# Designing a minibinder against RNA 2',3'-cyclic phosphodiesterase

The surface covered here is a cleft-like patch of strands and loops on RNA 2',3'-cyclic phosphodiesterase from Caulobacterales. It is rich in arginine and lysine, with a few acidic residues at its edges and aromatic side chains, histidines and small polar residues between them. Such a surface offers a binder partners for charge pairing, hydrogen bonding and nonpolar packing. The enzyme belongs to the 2H phosphoesterase family, named for its two conserved histidine motifs.

Every structure and every outcome below is computed; nothing has been measured.

Target sequence: MLRLFTAIAIPPEIGEGLLSRQHGIEGARWRPLEAFHITLRFIGDVAENVADDLDEALMQIDAPAFDLTLAGVGHFGEGADIHAVWAGVEDSAPLRRLQKANESAARAAELKPETRIYTPHVTLAYLKRAAVPEVGAWIQAHNLLKSPSFPVDRFGLYSSWQTSAGSVYRLEREYLLRG

Starting design, a 77-residue minibinder: MSLVDRLSDDEFFFLAELFDEAQLPEGISLLANLEDEDQAEFAEQFRRLLREGKGEFEFRDFYFYYNAESGQAYVRQ

Backbone model:
């Protein structure tokens, strides 16, 4: 029984640019390079037959490769509830189409539809009791982030495990986009 | 006493990570806006789950599961 999600991995050279920004908020739990990703669809815990149906539907996705750029930063939560900071993704019609294809594949495997607005992001830290002025200063310092453009020629189906050091991800399947 | 005060650092970061992975980042805010008694109940259930290292519970619209031996942990709606 595996916790599954689909995602785009962040190239190491792009991830290095994110690592360089991981300072300036006391007490932040900064994510390691190997944890950086852009989720396409959270799947959760599913029966083996559903996972097989999902894999088959994902293999049928026929979408072109495209380029992405990370842009800006943000946070989740307000005031005392601020609990994450992240890097944003520059608006991308191909990304929205790929996310929609992932949603359709999940529905073909009879998973419940996701009705939430898709907000692509790369989580950089989890926060507890972070000083609001520190988070504000961090956002202001990094709000003009713009990564080099990078190619997206594939996406993956990942499983997630909890360890004492946080979640660890394993690539279970990889799906190529049209070149 | 707020949700942040009721959980240790490790417990809170674990919770935040579960909600982010599930694409439910509003989960922390939903729990933090509950009445004090409900926040206390959630914190006790979540701490028990982590302490026992294996189990599950439902709270409001959320379902939590944990198995320290396998490393499986998740939240879903």
């Amino acid at each position: 029984m595996l916790r599954l999600f689909t995602a785009i991995a962040i190239p190491p050279e792009i991830g290095e640019g994110l690592l360089s920004r991981q300072h300036g908020i006391e007490g932040a739990r900064w994510r390691p390079l190997e944890a950086f990703h852009i989720t396409l669809r959270f799947i959760g815990d599913v029966a083996e037959n559903v996972a097989d149906d999902l894999d088959e539907a994902l293999m049928q996705i026929d979408a072109p490769a495209f380029d992405l750029t990370l842009a800006g930063v943000g946070h989740f939560g307000e005031g005392a509830d601020i609990h994450a900071v992240w890097a944003g993704v520059e608006d991308s019609a191909p990304l929205r189409r790929l996310q929609k294809a992932n949603e359709s594949a999940a529905r073909a495997a009879e998973l419940k539809p996701e009705t939430r607005i898709y907000t692509p992001h790369v989580t950089l830290a989890y926060l507890k009791r972070a000083a609001v002025p520190e988070v504000g200063a961090w956002i202001q310092a990094h709000n003009l982030l713009k990564s080099p453009s990078f190619p997206v020629d594939r996406f993956g189906l990942y499983s997630s495990w909890q360890t004492s050091a946080g979640s660890v991800y394993r690539l279970e399947r990889e799906y190529l986009l049209r070149g | 006493m707020s949700l942040v005060d009721r959980l240790s650092d490790d417990e809170f970061f674990f919770l935040a990570e579960l909600f982010d992975e599930a694409q439910l980042p509003e989960g922390i805010s939903l729990l933090a806006n509950l009445e004090d008694e409900d926040q206390a109940e959630f914190a006790e259930q979540f701490r028990r789950l982590l302490r026992e290292g294996k189990g599950e519970f439902e709270f409001r619209d959320f379902y939590f599961y944990y198995n320290a031996e396998s490393g499986q942990a998740y939240v879903r709606q």

In the starting model, the binder's first loop and first helix lie along target K128, R129, Y126 and S167. Its second helix sits near target F76, H83 and R116, and its last strand runs beside target R3, D45 and Q162. The best design so far is called the reference, and each trial is compared with it. The starting design is the first reference.

## Trial 1: Q23G

Q23 lies in the loop between the binder's two helices, where its side chain packs against target T39. The mutation is Q to G at position 23, which removes that side chain.

The model suggests that Q23G leaves affinity for the target lower than before, so the reference stays. G23 forms a backbone hydrogen bond to target R116, but the contact with T39 is gone, and so is the salt bridge between the binder's E26 and R116. The likely reason is that glycine has no side chain to cover this spot.

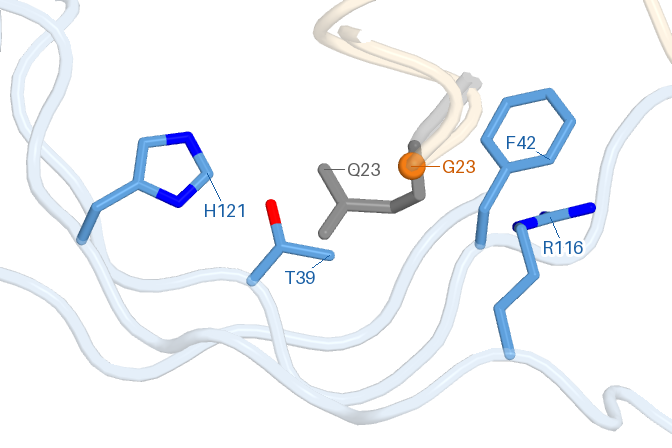
Q23G near target T39, F42, R116 and H121, with the old side chain in gray, the new residue in orange and the target in blue. These views use one predicted model apiece and draw its polar contacts as dashes; the description keeps to bonds found in a majority of the models.

## Trial 2: F14L, A16F and I28Y

Three mutations come together. In the first helix, F14 packs on target Q162 and A16 on target Y126. In the second helix, I28 packs on target H83.

The triple variant is set against the reference, and its predicted binding to the target is found to be inferior. The reference is kept. L14 still meets Q162, and F16 reaches H83, Y126, L127 and K128 of the target, while Y28 trades H83 for target D81. The binder's E26 also loses its salt bridge with target R116. Larger aromatic groups may fit poorly here, but the trial cannot say which mutation does the harm.

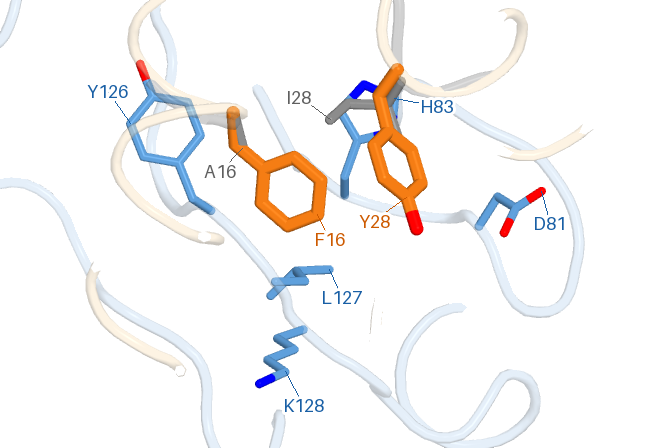
A16F and I28Y near target D81, H83, Y126, L127 and K128.

## Trial 3: D5T

D5 sits in the binder's opening loop and forms a salt bridge with target R129. The mutation to threonine keeps a small polar side chain but removes the negative charge.

With D5T, predicted binding deteriorates versus the reference, which remains in place. T5 makes only slight contact with R129, and the binder's Y74 loses its hydrogen bond to target D45. The loss of a charge partner for the arginine is the probable cause.

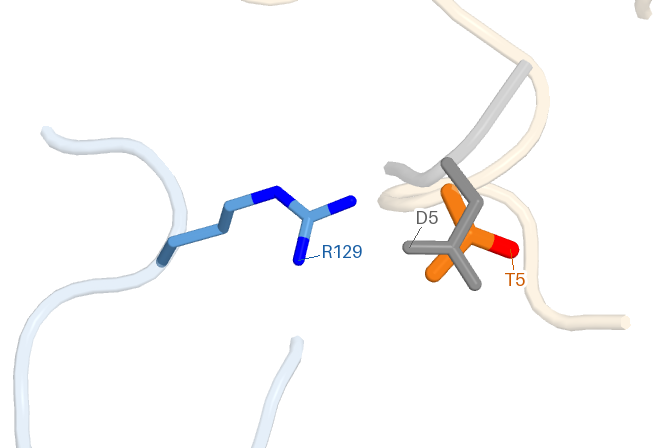
D5T beside target R129.

## Trial 4: D5E, D9E and I28E

This trial returns to position 5 and adds two more mutations. D5 pairs with target R129, D9 at the start of the first helix forms a salt bridge with target K128, and I28 packs on target H83.

The binder bearing all three is predicted to stick to the target far worse than the reference, and none is carried forward. E5 hardly meets R129, and E9 still packs on K128 but without the salt bridge. E28 packs on and hydrogen-bonds to H83, yet it also lies close to target D81. Repulsion between those two acids may contribute, though the three effects cannot be separated.

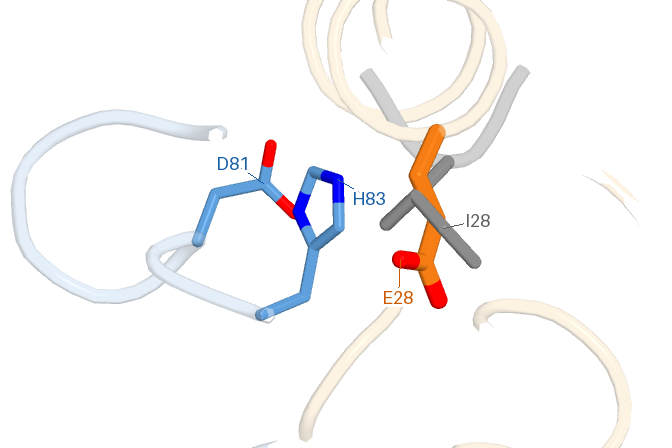
I28E near target D81 and H83.

## Trial 5: A22F and Y74R

A22, near the end of the first helix, packs on target F42. Y74, in the last strand, packs on target R3 and D45 and hydrogen-bonds to D45. The mutations put phenylalanine at position 22 and arginine at position 74.

The model suggests that the pair leaves affinity for the target far lower than before, and the reference is unchanged. The new local contacts look reasonable: F22 packs on R3 and F42, and R74 forms a salt bridge with D45. Elsewhere, however, the binder's D9, F12 and A16 lose packing on target K128, H83 and Y126. The larger side chains may disturb the fit, but neither mutation can be blamed alone.

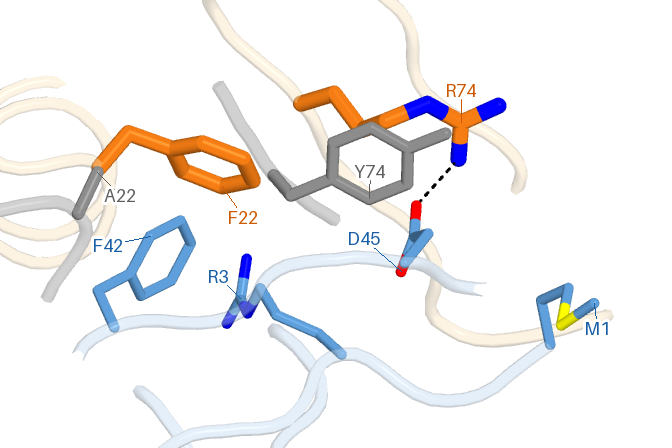
Y74R and A22F near target M1, R3, F42 and D45.

## Trial 6: A32L

A32 is in the second helix, at the edge of the interface, where it makes only marginal contact with target D81. Leucine is larger and still nonpolar.

The A32L variant is set against the reference, and its predicted binding to the target is found to be superior. It becomes the new reference. L32 now packs on D81, and the binder's D20 gains packing on target T123, while D9 no longer packs on K128. A plausible reason is that the bigger side chain covers surface that alanine leaves open.

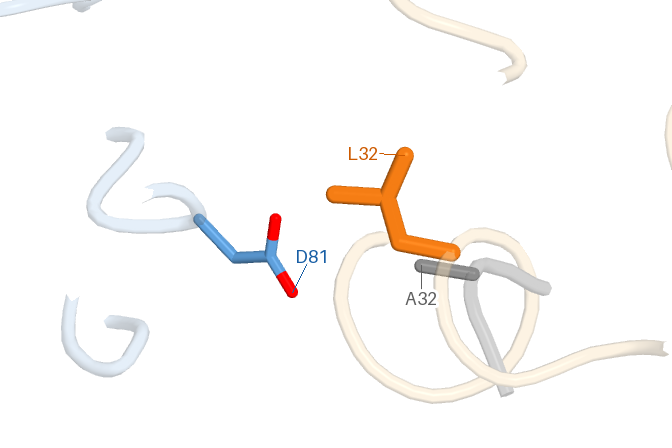
A32L beside target D81.

## Trial 7: E21F

E21 sits in the first helix, facing a polar part of the target. It forms a salt bridge with target R3, hydrogen-bonds to S160, S167 and Y169, and packs on R3 and Y169. Phenylalanine replaces the acid with an aromatic ring.

With E21F, predicted binding deteriorates versus the reference, so the A32L design stays. F21 packs on R3, F5, F42, S160 and Y169 of the target, but the salt bridge and hydrogen bonds disappear. Nonpolar packing probably does not repay the loss of charge and polarity.

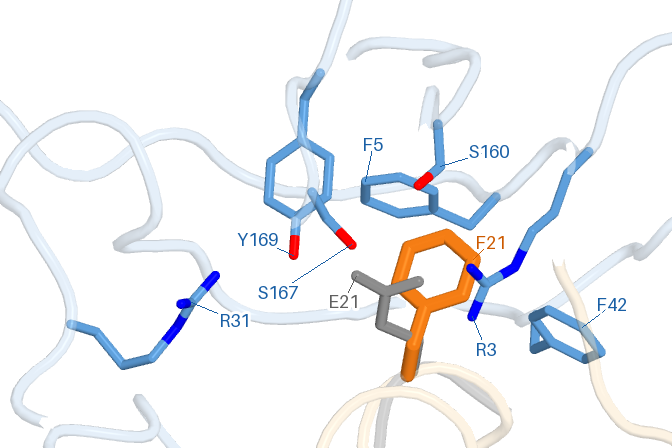
E21F near target R3, F5, R31, F42, S160, S167 and Y169.

## Trial 8: F14I and Q72N

F14, in the first helix, packs on target Q162. Q72, in the last strand, packs on target M1 and L2, and its side chain hydrogen-bonds to the backbone of M1 and R3. The mutations are F to I at position 14 and Q to N at position 72.

The binder bearing both is predicted to stick to the target better than the reference, and both are carried forward. I14 keeps its packing on Q162. N72 keeps its bonds to the M1 and R3 backbone and adds a hydrogen bond to target D45, while Y74 gives up its own bond to D45. Asparagine's polar contact with the acid may help, but the gain belongs to the pair.

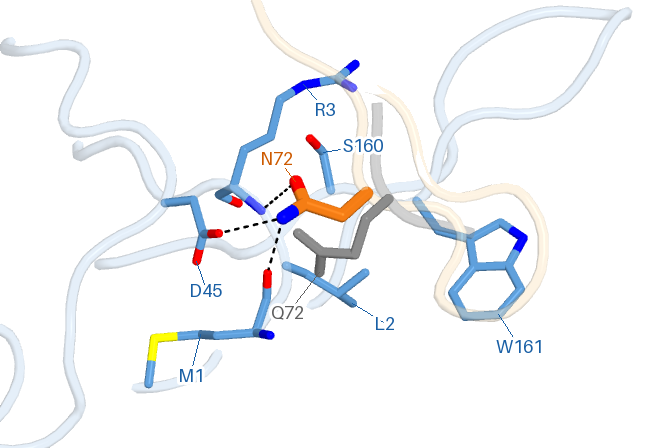
Q72N near target M1, L2, R3, D45, S160 and W161.

## Trial 9: L7E

L7 is in the opening loop, and its backbone hydrogen-bonds to target K128. The mutation exchanges a nonpolar side chain for a negatively charged one.

The model suggests that L7E leaves affinity for the target far lower than before, and the reference stands. E7 has no steady contact with the target, even though a lysine is its nearest former partner. The binder's F12 and I14 also lose packing on target H83 and Q162. These losses agree with the drop, but the contacts do not show why one mutation causes them.

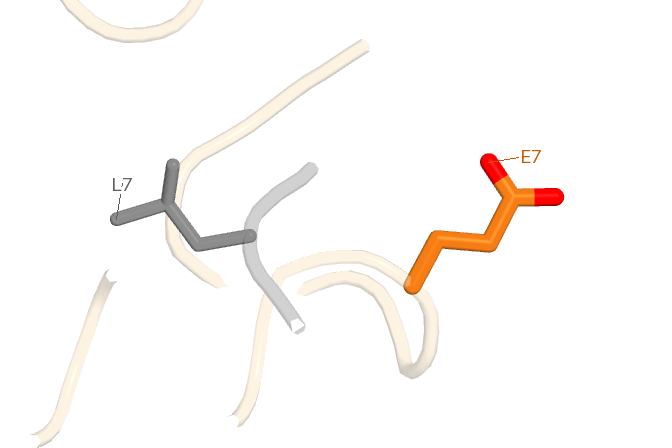
L7E, with the old binder laid onto the new pose and no target residue close enough to be drawn.

## Trial 10: E17L

E17 is central in the first helix. It forms a salt bridge with target R31, hydrogen-bonds to S167, and packs on Y126, G166 and S167. Leucine is of similar bulk but carries no charge.

The E17L variant is set against the reference, and its predicted binding to the target is found to be indistinguishable. The mutation is not adopted. L17 still packs on Y126 and S167, though the salt bridge and hydrogen bonds are lost. Retained nonpolar packing may offset the missing polar contacts.

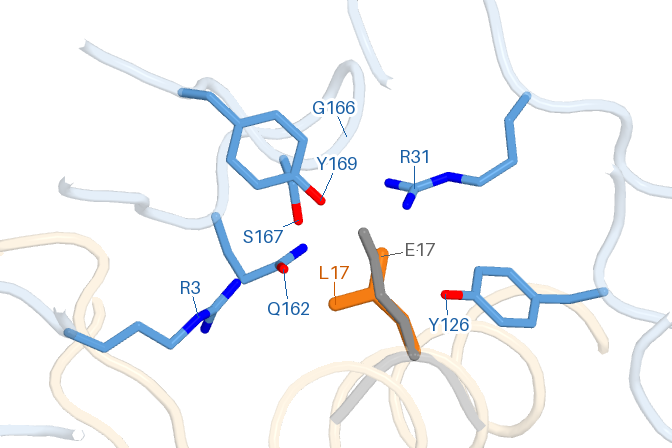
E17L near target R3, R31, Y126, Q162, G166, S167 and Y169.

## Trial 11: A16L

A16 faces target Y126 from the first helix. Here leucine alone tests a larger nonpolar side chain at this position.

With A16L, predicted binding holds steady versus the reference, which is retained. L16 packs on both H83 and Y126, but the binder's F12 loses its own packing on H83. One contact seems to replace the other, which may be why nothing is gained.

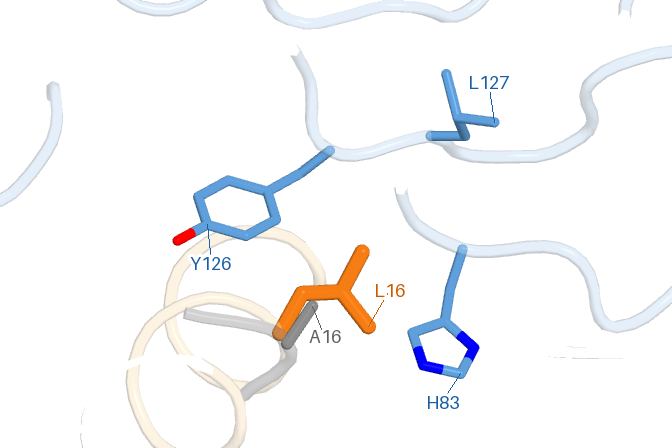
A16L near target H83, Y126 and L127.

## Trial 12: D10E and L18I

D10, early in the first helix, forms a salt bridge with target R29. L18, further along, makes only light contact with target R3 and Q162. Both mutations are conservative: one acid for another, and one nonpolar side chain for another.

The binder bearing D10E and L18I is predicted to stick to the target as well as the reference, so neither is carried forward. E10 loses the pairing with R29 and makes only light contact with target S164, while I18 behaves like L18. The salt bridge with R29 may therefore contribute little, unless L18I compensates.

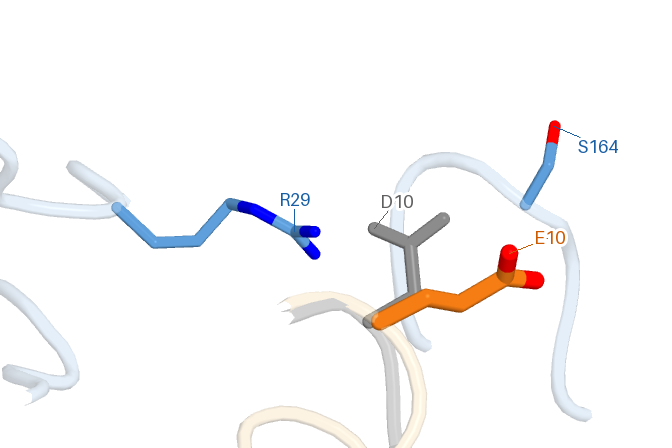
D10E near target R29 and S164.

## Trial 13: Q23R

Q23 again packs on target T39 from the loop between the helices. This time the mutation introduces a long, positively charged side chain.

The model suggests that Q23R leaves affinity for the target lower than before, and the reference keeps glutamine. R23 packs on T39 and Y118, and its backbone hydrogen-bonds to target R116. Bringing a positive charge into an area that already holds R116 is a likely drawback.

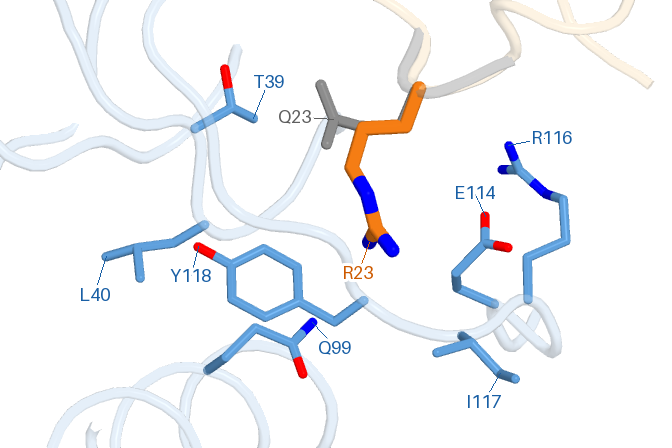
Q23R near target T39, L40, Q99, E114, R116, I117 and Y118.

## Trial 14: P25K

P25 opens the second helix. It packs on target F76, and its backbone hydrogen-bonds to target H83. The mutation to lysine adds length and positive charge.

The P25K variant is set against the reference, and its predicted binding to the target is found to be far inferior. The reference is unchanged. K25 still packs on F76 and gains a hydrogen bond to target T119, but the bond to H83 is gone. A charged side chain is probably a poorer neighbor for the aromatic F76 than proline is.

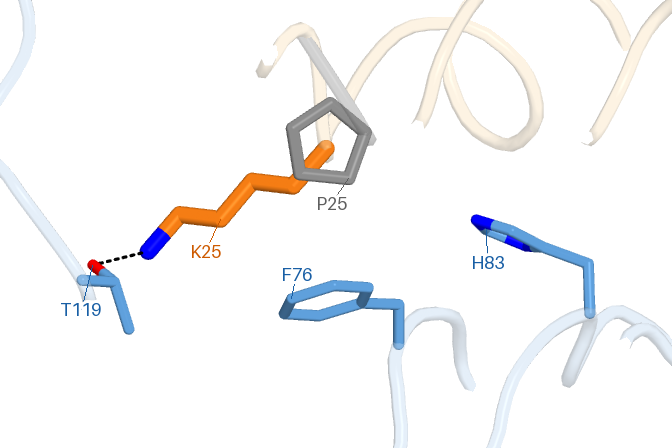
P25K near target F76, H83 and T119.

## Trial 15: E21F

The same mutation as in trial 7 is now tried on the newer reference, which carries A32L, F14I and Q72N. Here E21 forms a salt bridge with target R3, hydrogen-bonds to S167 and Y169, and packs on Y169.

With E21F, predicted binding deteriorates versus the reference, which stays as it is. F21 packs on R3, F5, F42 and Y169 of the target, again without the polar contacts. As before, the ring probably cannot stand in for an acid beside R3.

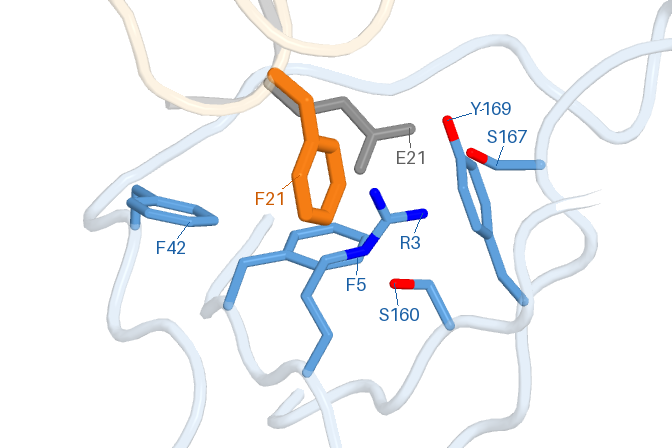
E21F near target R3, F5, F42, S160, S167 and Y169.

## Trial 16: F13K, Q23M and L32I

F13, in the first helix, packs on R29, Y126, L127 and K128 of the target. Q23 packs on target T39, and L32 packs on target D81. The three change together, to lysine, methionine and isoleucine.

The binder bearing these mutations is predicted to stick to the target as well as the reference, and the reference is kept. K13 retains R29 and Y126 but loses L127 and K128. M23 packs on T39, Y118 and H121, and I32 still packs on D81. Gains at position 23 may balance losses at position 13, though the trial cannot show this.

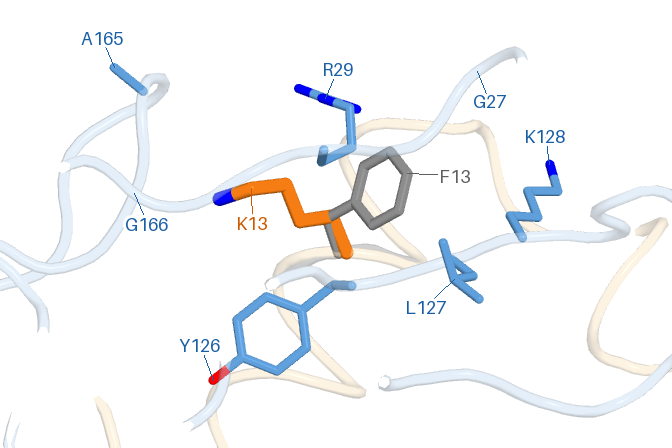
F13K near target G27, R29, Y126, L127, K128, A165 and G166.

## Trial 17: F12Y and G71A

F12 packs on target H83 and K128 from the first helix. G71, in the last strand, shares a backbone-to-backbone hydrogen bond with target Q162. The mutations add a hydroxyl group at position 12 and a methyl group at position 71.

The model suggests that the pair leaves affinity for the target where it was, so neither is adopted. Y12 hydrogen-bonds to the backbone of target L127 and packs on L127 and K128, but leaves H83. A71 keeps the bond to Q162 and packs on target W161. The new contacts may simply balance the lost ones.

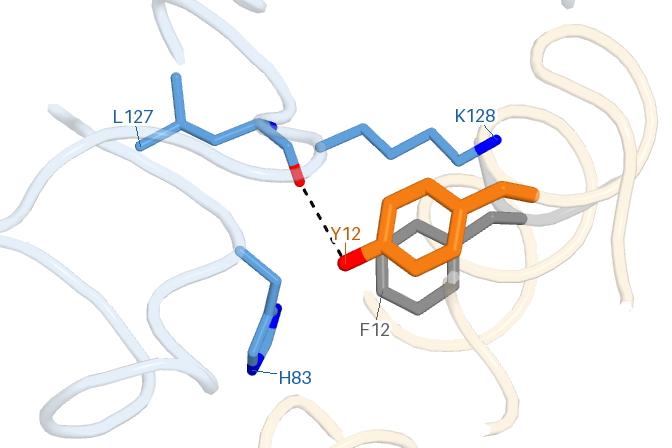
F12Y near target H83, L127 and K128.

## Trial 18: L24I, I28V and S29D

L24, in the loop between the helices, packs on target R116. I28 packs on target H83 from the second helix, and its neighbor S29 only grazes target G77 and H83. The mutations swap two nonpolar side chains for similar ones and put an acid at position 29.

The triple variant is set against the reference, and its predicted binding to the target is found to be superior. All three mutations are carried forward. I24 and V28 keep the old packing, D29 hydrogen-bonds to H83, and the binder's S2 gains a hydrogen bond to target R129. P25 loses its backbone bond to H83. The new polar contact at H83 may help, but the improvement belongs to the trio.

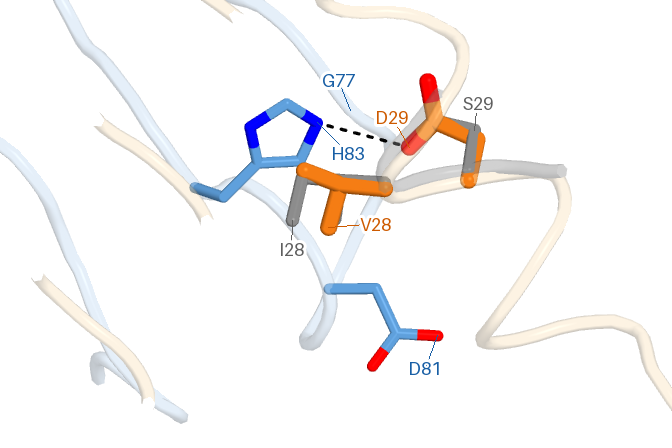
S29D and I28V near target G77, D81 and H83.

## The best design

The design from trial 18 is the best of the series, and its predicted binding is far better than that of the starting design. It carries F14I, L24I, I28V, S29D, A32L and Q72N.

Final design: MSLVDRLSDDEFFILAELFDEAQIPEGVDLLLNLEDEDQAEFAEQFRRLLREGKGEFEFRDFYFYYNAESGNAYVRQ

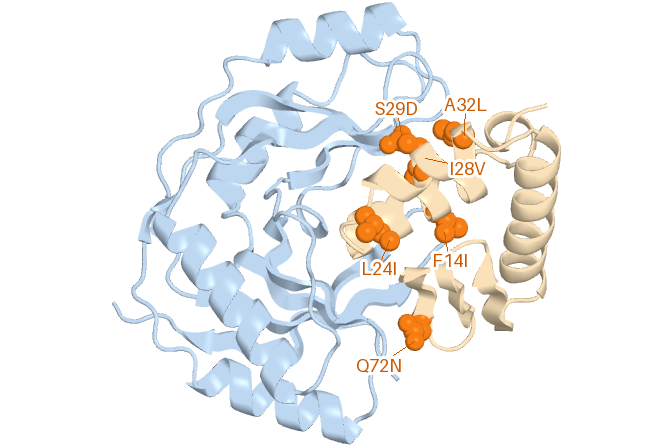
The whole final complex, with the target in pale blue, the binder in pale orange and the side chains that differ from the start as orange spheres.

## What this target wants from a binder

The predictions favor acids placed against the target's basic residues. At position 5, aspartate suits R129: threonine is worse, and glutamate appears only in a trio that fares far worse. At position 21, glutamate suits R3 and its polar neighbors, and phenylalanine is worse in both references. Not every acid matters equally, since E17L holds steady, as does D10E alongside L18I.

Position 23 favors an uncharged side chain with some reach. Glycine and arginine are each worse than glutamine, while methionine is tolerated within a trio. Position 25 favors proline against F76, and lysine is strongly disfavored. Position 7 favors leucine over glutamate, for reasons the contacts leave unclear.

On the second helix, leucine at position 32 is the clearest single gain, by packing on D81. Position 28 seems to want a modest nonpolar side chain against H83, since valine belongs to a better trio while tyrosine and glutamate belong to worse ones. Aspartate at position 29 and asparagine at position 72 look promising beside H83 and D45, but both arrive with other mutations.

What to avoid, on these predictions, is removing an acid that faces R3 or R129, adding positive charge near R116 or F76, and trusting a new contact by itself. Several variants gain packing, hydrogen bonds or even a salt bridge and are still predicted to bind worse.